User: The target is ribosome-binding factor A from Candidatus Coatesbacteria.

Target sequence: MTEEDALRIRKIESLIQDEVSMILETKISDEKIGMVTITRVKMTKDLKFANVYFTALGSEEERESSLKALTRASSRIQRFLGDNIRLKYTPVLRFFRDKGAESGFRVINILNDLRRKGRL

Starting nanobody, numbered sequentially along the chain: QVQLVESGGGLVQAGGSLRLSCTASGRTDGINFIAWFRQAPGKERDRVSAIRWRSSRTWYHDSVKGRFTISRDNAKNTVYLQMNSLKPEDTAVYYCAAITFYRGRTPEINAYWGQGTQVTVSS

Modelled complex:
Amino acid sequence: MTEEDALRIRKIESLIQDEVSMILETKISDEKIGMVTITRVKMTKDLKFANVYFTALGSEEERESSLKALTRASSRIQRFLGDNIRLKYTPVLRFFRDKGAESGFRVINILNDLRRKGRL
Amino acid sequence: QVQLVESGGGLVQAGGSLRLSCTASGRTDGINFIAWFRQAPGKERDRVSAIRWRSSRTWYHDSVKGRFTISRDNAKNTVYLQMNSLKPEDTAVYYCAAITFYRGRTPEINAYWGQGTQVTVSS
Repeated sequence: MTEEDALRIRKIESLIQDEVSMILETKISDEKIGMVTITRVKMTKDLKFANVYFTALGSEEERESSLKALTRASSRIQRFLGDNIRLKYTPVLRFFRDKGAESGFRVINILNDLRRKGRL
Repeated sequence: QVQLVESGGGLVQAGGSLRLSCTASGRTDGINFIAWFRQAPGKERDRVSAIRWRSSRTWYHDSVKGRFTISRDNAKNTVYLQMNSLKPEDTAVYYCAAITFYRGRTPEINAYWGQGTQVTVSS
């Protein structure tokens, strides 16, 4: 794979991430998806598949419920994606939990929650 | 770098209503959604409701569906939780949280919390 091909693929991944996020916000009303954040997209070299990574607000059970709901909706999301992008073939979407983003999730204390202002 | 200020808590009789406010300031461009949590004494924080920062998509815990409504005033960077038909079991400290997502080489998801507002529902 050339550097030019890799750059093109990364641009496509960014486009899909933005468009899938927009589709979930504006076109899909399935409450069982929950509050998800699309964190990254990884394309296959032939551009036939897009692995879409997400995290969701909630417990382990709720994150799995979001995964199942997104997977059930994947063909519908793919159809909306095809309407919005100019690829020769719209990739098949596969959804995955982003374990790295989940492990990096943390509570950020604001200064007003900490009695030790200026010492942080 | 998001600051959240909650207000609107208080004491109310069962069956009554309260409206909570959560105002966001600072770097709000990274906010993905605002969520309300509540914590009763001796219990863990539990999710109540959430709203997308840039759309109308909402979520409710089953225990509050039909009684609570979350909404947003874009001009004021403020999210509201209208709580109707309150029950003693709704008594808790209510917290808002901003769930942020920052894109980059190492994407980060963070939660910024307000200090909370007490809601007490008497019999």

Reply: Every structure and binding outcome here is a computational prediction, not a measurement.

User: The first step is I51→T in CDR2, where the isoleucine only grazes target M35. How would affinity compare with the starting design?

Reply: It is predicted to be lower, so I51 stays. The variant has no reliable placement on the target. With so little contact to lose, I51 may matter mainly as support for the binder's fold.

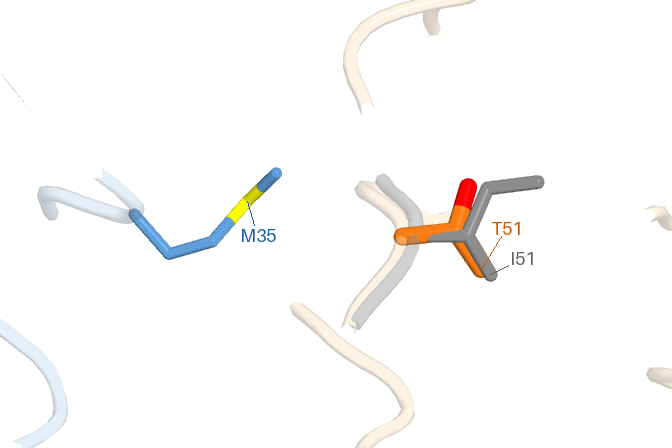
I51→T is overlaid on the earlier pose near target M35, with the old side chain gray, the new one orange and the target blue. Here and below, any dashes link polar atoms that lie close in one sampled model; a bond that most other predictions lack is treated as absent in the text.

User: Binder N110, in CDR3, rests against target I108. What affinity change is expected from N110→T?

Reply: None to speak of is predicted, so N110 remains. Threonine keeps the contact and also reaches target N112, without evident benefit.

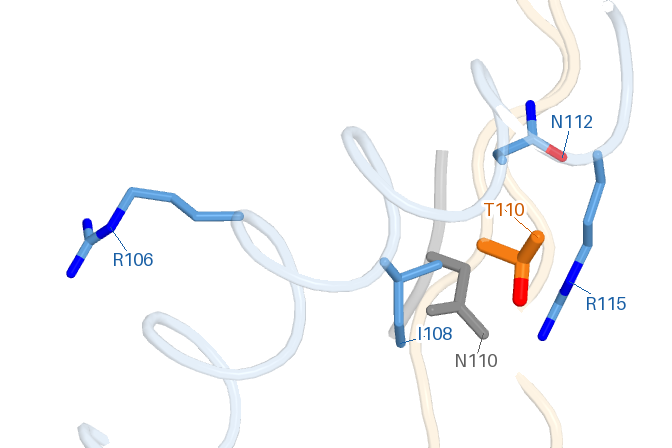
N110→T is shown with target I108 and N112.

User: Binder S55, in CDR2, just brushes target E25. Would you keep S55→H or drop it?

Reply: Either way, as predicted binding doesn't shift, and S55 stays. Histidine lies more fully against target E25, but that alone seems to add little.

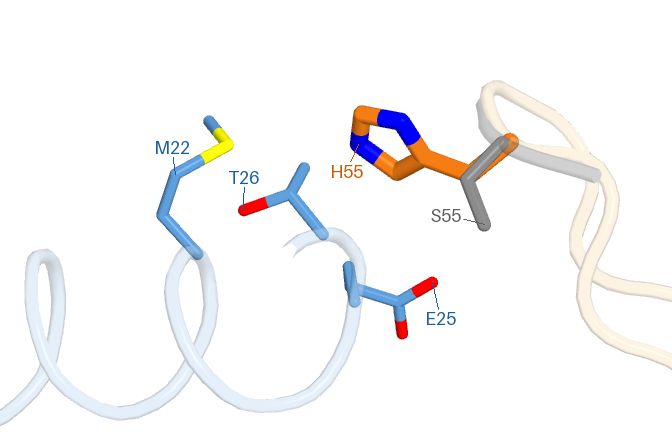
S55→H is shown with target M22, E25 and T26.

User: Imagine the best design so far with only N110→H, again at the position touching target I108. How would affinity compare?

Reply: Modelled affinity is comparable, and the mutation is set aside. Histidine makes no lasting contact, and binder R103 comes away from target Q17. Position 110 appears to contribute little.

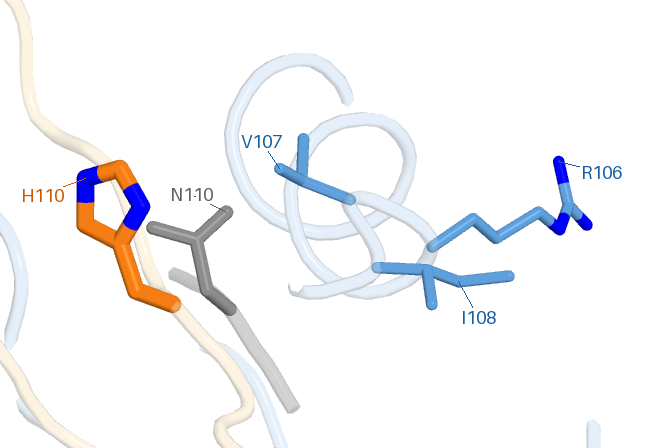
N110→H is shown with target R106, V107 and I108.

User: Binder R52, in CDR2, lies against target E25 and M35 and hydrogen-bonds to the V36 backbone. What change is expected from R52→L?

Reply: A decrease in predicted affinity, so R52 stays. No dependable bound arrangement emerges. Leucine's side chain cannot donate a hydrogen bond, so losing the link to target V36 is a plausible cause.

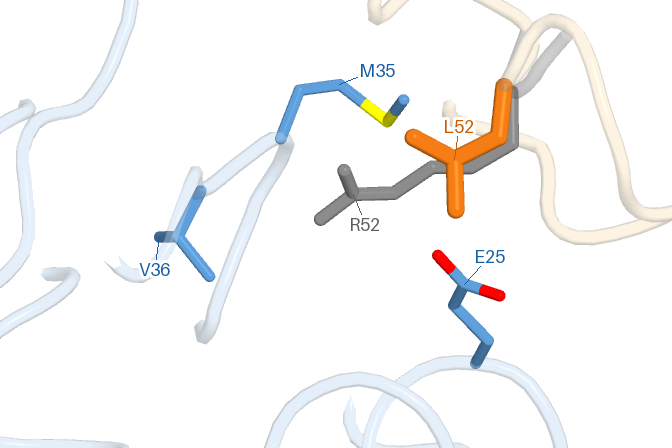
R52→L is shown with target E25, M35 and V36.

User: Binder Y112, in CDR3, leans on target I108. Would you keep Y112→K?

Reply: It makes no real difference to computed binding, so Y112 remains. Lysine finds no steady partner, while binder R57 gains a hydrogen bond to the target's G34 backbone and binder W59 meets target L57. The tyrosine may be dispensable, or those gains may offset its loss.

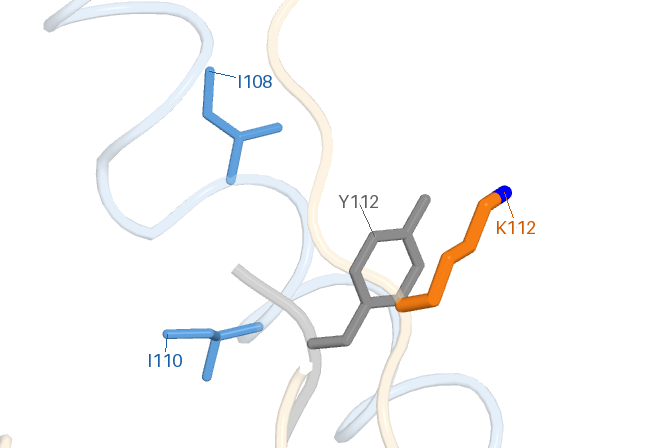
Y112→K is shown with target I108 and I110.

User: Suppose the only mutation is S55→V, replacing the serine that skims target E25. How would affinity compare?

Reply: It is predicted to be roughly unchanged, and S55 stays. Valine sits against target E25, while binder R103 loses its packing with target Q17. As with histidine, extra bulk alone seems insufficient.

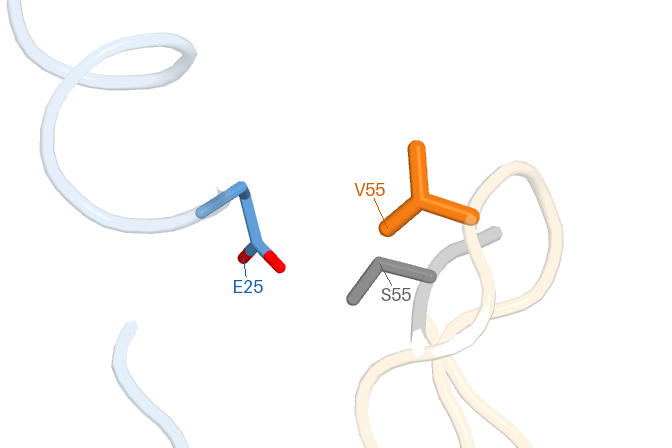
S55→V is shown with target E25.

User: Binder R103, in CDR3, touches target Q17 and forms a salt bridge with target D18. What is expected from R103→K?

Reply: No appreciable change in modelled affinity, so R103 remains. Lysine preserves those contacts and adds packing and a hydrogen bond with target S14. Either long, positive side chain apparently suits this stretch of helix.

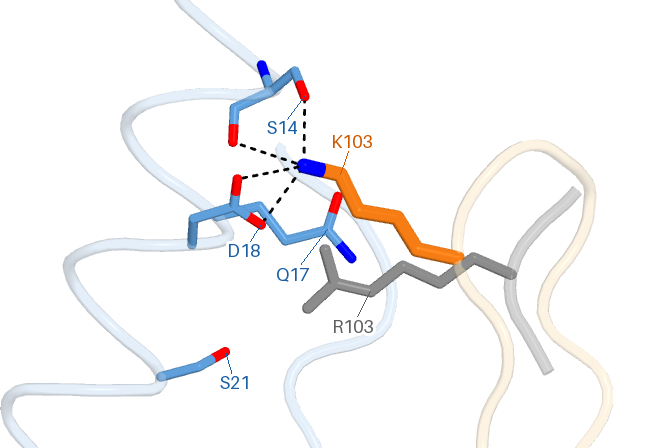
R103→K is shown with target S14, Q17 and D18.

User: Binder R52 contacts target E25, M35 and the V36 backbone. Binder R57, also in CDR2, touches target M35 and hydrogen-bonds to the L24 and D30 backbones, while T106 in CDR3 has no steady partner. Keep or drop R52→Y/R57→K/T106→P?

Reply: Keep it, since predicted binding improves, making this the best design so far. Y52 retains arginine's contacts, including the backbone bond. K57 bonds to the backbones of target L24 and I28 and rests on target E25, and binder S55 gains a hydrogen bond to that glutamate. P106 makes no lasting contact, though it might stiffen its loop. Because the mutations come together, none can be credited alone.

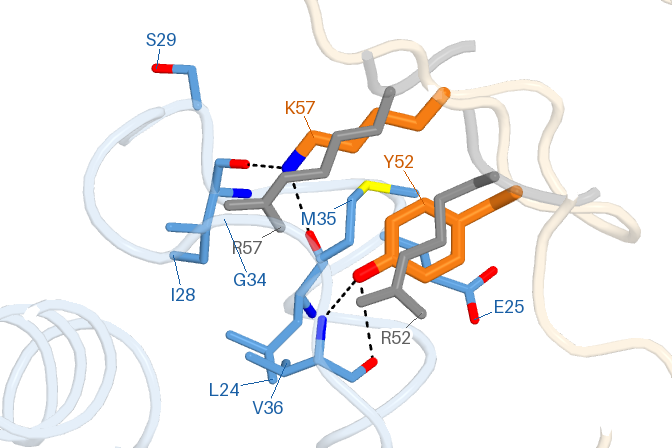
R52→Y and R57→K are shown with target L24, E25, I28, M35 and V36.

User: Binder F33, in CDR1, sits against target M35 and L57. With only F33→Y added to the best design so far, how would affinity compare?

Reply: It is predicted to be higher, and Y33 carries forward. The ring still meets target M35, and the new hydroxyl hydrogen-bonds to the backbones of target M35 and L57. Binder I109 also picks up contact with target T55. The gain likely comes from adding a polar anchor to a ring that already fits.

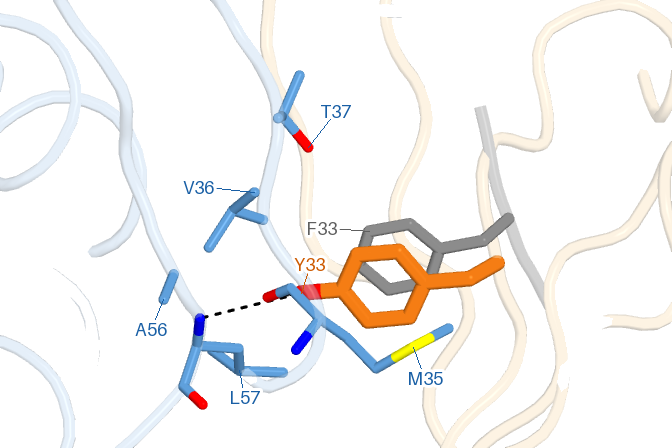
F33→Y is shown with target M35 and L57.

User: Binder I109, in CDR3, touches target T37, T39, T55 and F105. What change is expected from I109→V?

Reply: An increase in computed affinity, so V109 is adopted. Of those partners, the smaller valine keeps only F105, and binder Y33 loses its bond to target L57. The contacts don't explain the improvement.

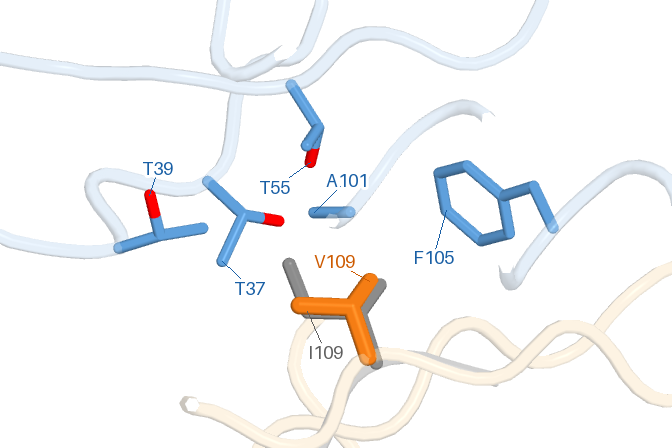
I109→V is shown with target T37, T39, T55 and F105.

User: Binder P107, in CDR3, rests on target T39. Would you keep P107→N or drop it?

Reply: Either would do, as modelled binding holds level, and P107 stays. Asparagine bonds to the backbone of target T39, a residue that binder V109 now touches too. However, binder W59 and R105 lose their packing with target E31 and R10, respectively, so gains and losses may cancel.

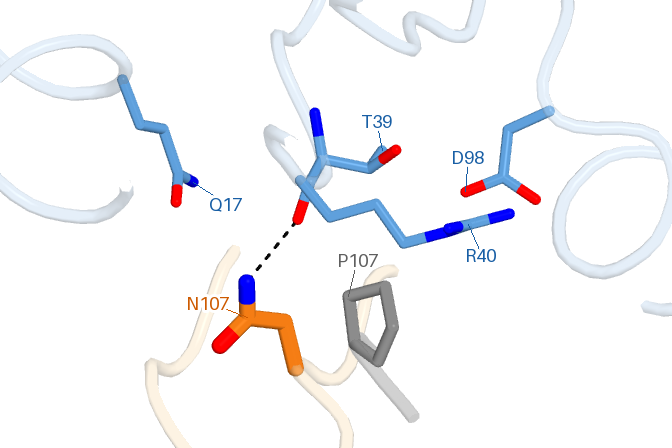
P107→N is shown with target T39 and R40.

User: Binder Y52 lies against target E25 and M35 and bonds to the V36 backbone. How would a version differing only by Y52→M compare?

Reply: Its predicted affinity is lower, so Y52 stays. Methionine preserves the packing but not the backbone bond, and binder S55 loses its bond to target E25. As with leucine earlier, a nonpolar side chain seems inadequate here.

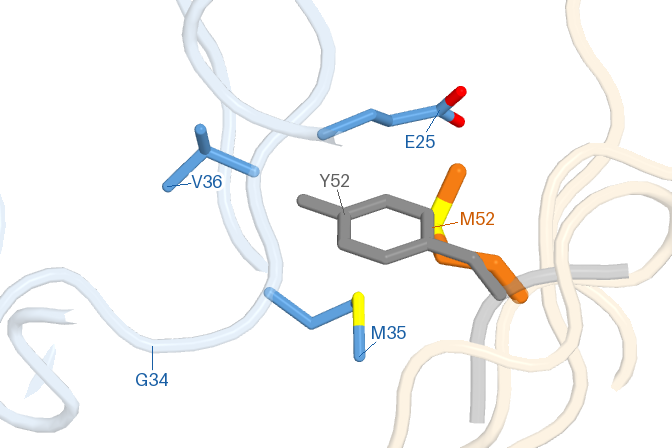
Y52→M is shown with target E25, M35 and V36.

User: Starting from the same tyrosine and its contacts, what is expected from Y52→N?

Reply: A large decrease in predicted affinity, so Y52 again remains. Asparagine touches and hydrogen-bonds to target E25 but loses M35 and V36, and binder S55's bond to target E25 disappears. It is probably too short, which suggests the position needs reach as well as a hydrogen-bond donor.

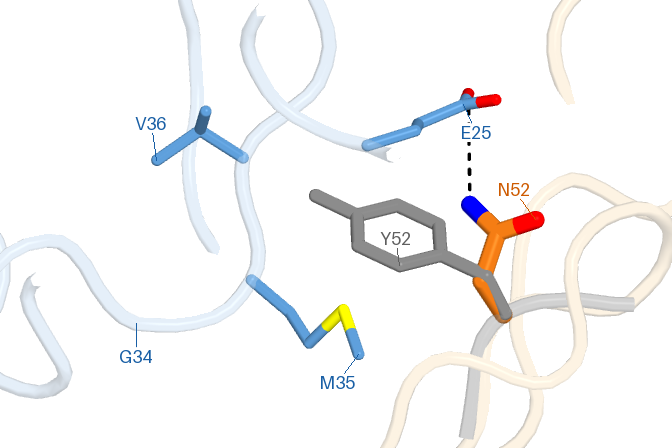
Y52→N is shown with target E25, M35 and V36.

User: Binder F101, in CDR3, covers target T37 and T39. Keep or drop F101→I?

Reply: Drop it, because modelled binding suffers. Isoleucine touches the same threonines and binder P107 reaches target R40, but binder S55 and R103 lose their hydrogen bonds to target E25 and Q17, respectively. The flat ring may seat the binder better against this strand.

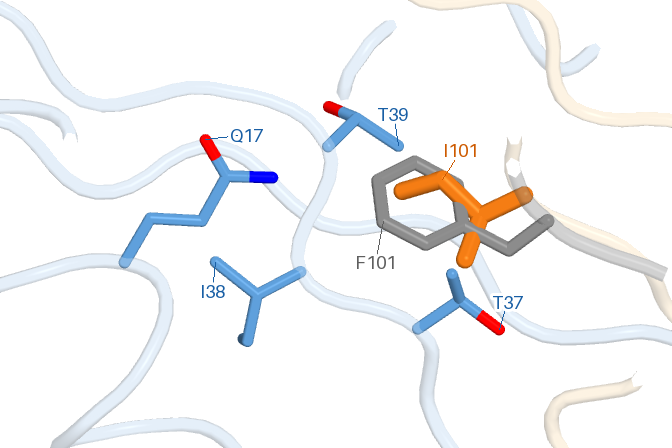
F101→I is shown with target Q17, T37 and T39.

User: Binder S55 now touches and hydrogen-bonds to target E25. Imagine changing only S55→T. How would affinity compare?

Reply: Computed affinity is higher, so the mutation is kept. Threonine holds those contacts and reaches target M22, as does binder R54. It probably helps by adding a methyl while retaining the hydroxyl. Histidine and valine lack that hydroxyl, though they were tried in an earlier design.

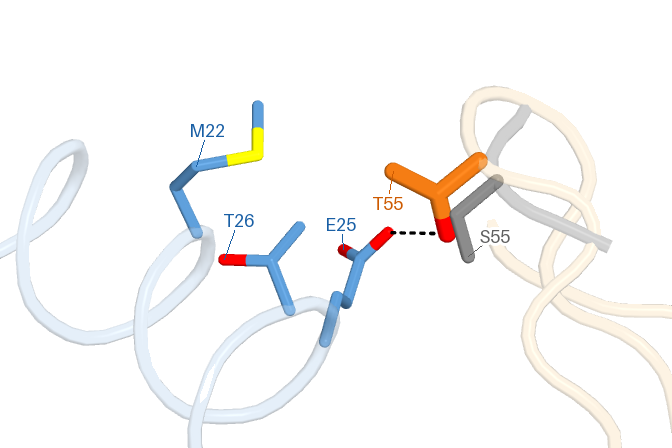
S55→T is shown with target M22, E25 and T26.

User: Binder A50, in CDR2, sits against target M35. What change is expected from A50→I?

Reply: A steep fall in predicted affinity, so A50 stays. Isoleucine still meets target M35, and binder W113 gains contact with target N112. But binder R47 loses its packing with target E62, and binder W59 loses its bond to the target's E31 backbone and its contact with G34. The extra bulk likely pushes neighbouring parts of the interface apart.

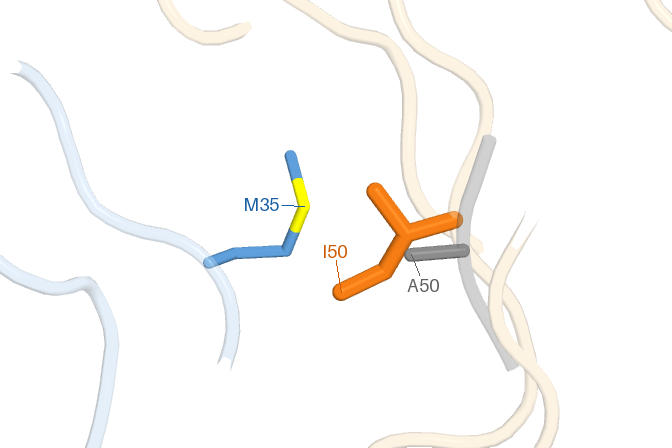
A50→I is shown with target M35.

User: Binder N32, in CDR1, touches and hydrogen-bonds to target T37. Would you keep N32→T?

Reply: Either way, predicted binding is about the same, and N32 remains. Threonine only grazes target T37, and binder R105 no longer rests on target R10. The asparagine's hydrogen bond appears nonessential.

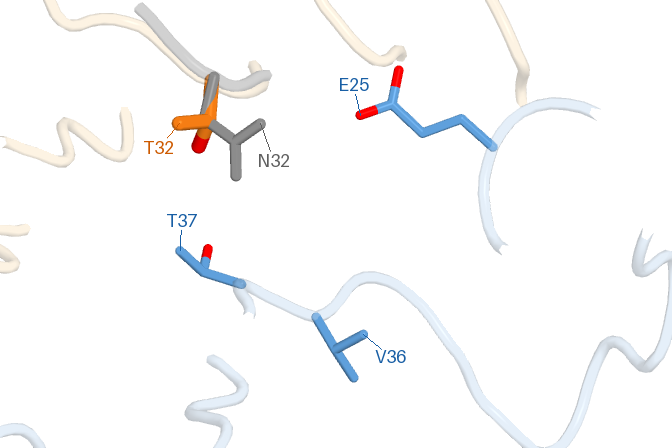
N32→T is shown with target V36 and T37.

User: Which design is best overall?

Reply: The one carrying F33→Y/R52→Y/S55→T/R57→K/T106→P/I109→V, which is predicted to bind far better than the start, with a confidently modelled interface.

Its sequence: QVQLVESGGGLVQAGGSLRLSCTASGRTDGINYIAWFRQAPGKERDRVSAIYWRTSKTWYHDSVKGRFTISRDNAKNTVYLQMNSLKPEDTAVYYCAAITFYRGRPPEVNAYWGQGTQVTVSS

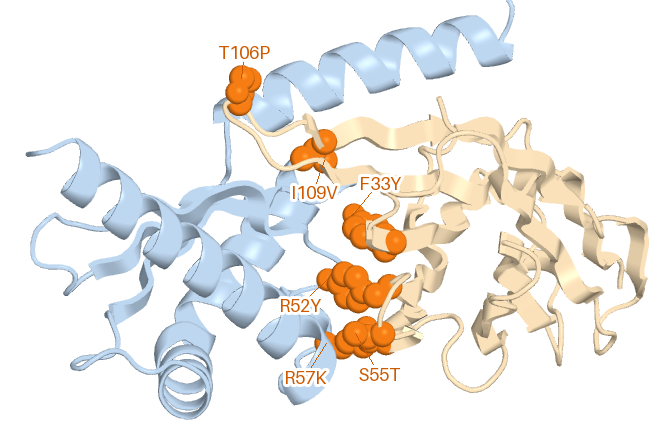
The final complex is shown with the target pale blue, the binder pale orange and the mutated side chains as orange spheres.

User: What does this target want from a binder?

Reply: The predictions favor close packing around target M35, combined with hydrogen bonds to the nearby backbone. On the binder, that means tyrosine at 33, a small residue at 50 and a long hydrogen-bond donor such as tyrosine at 52. Beside target M22 and E25, they favor threonine at binder position 55, with K57 bonding to the target's backbone nearby.

In CDR3, they favor an aromatic ring at 101 over target T37 and T39, and valine over isoleucine at 109 beside target F105. Either arginine or lysine serves at 103, facing target D18. Binder positions 32, 107, 110 and 112 tolerate the substitutions tried.

The predictions argue against bulk at binder position 50, threonine at 51, short or nonpolar side chains at 52 and isoleucine at 101. Simply adding contacts does not reliably improve predicted binding.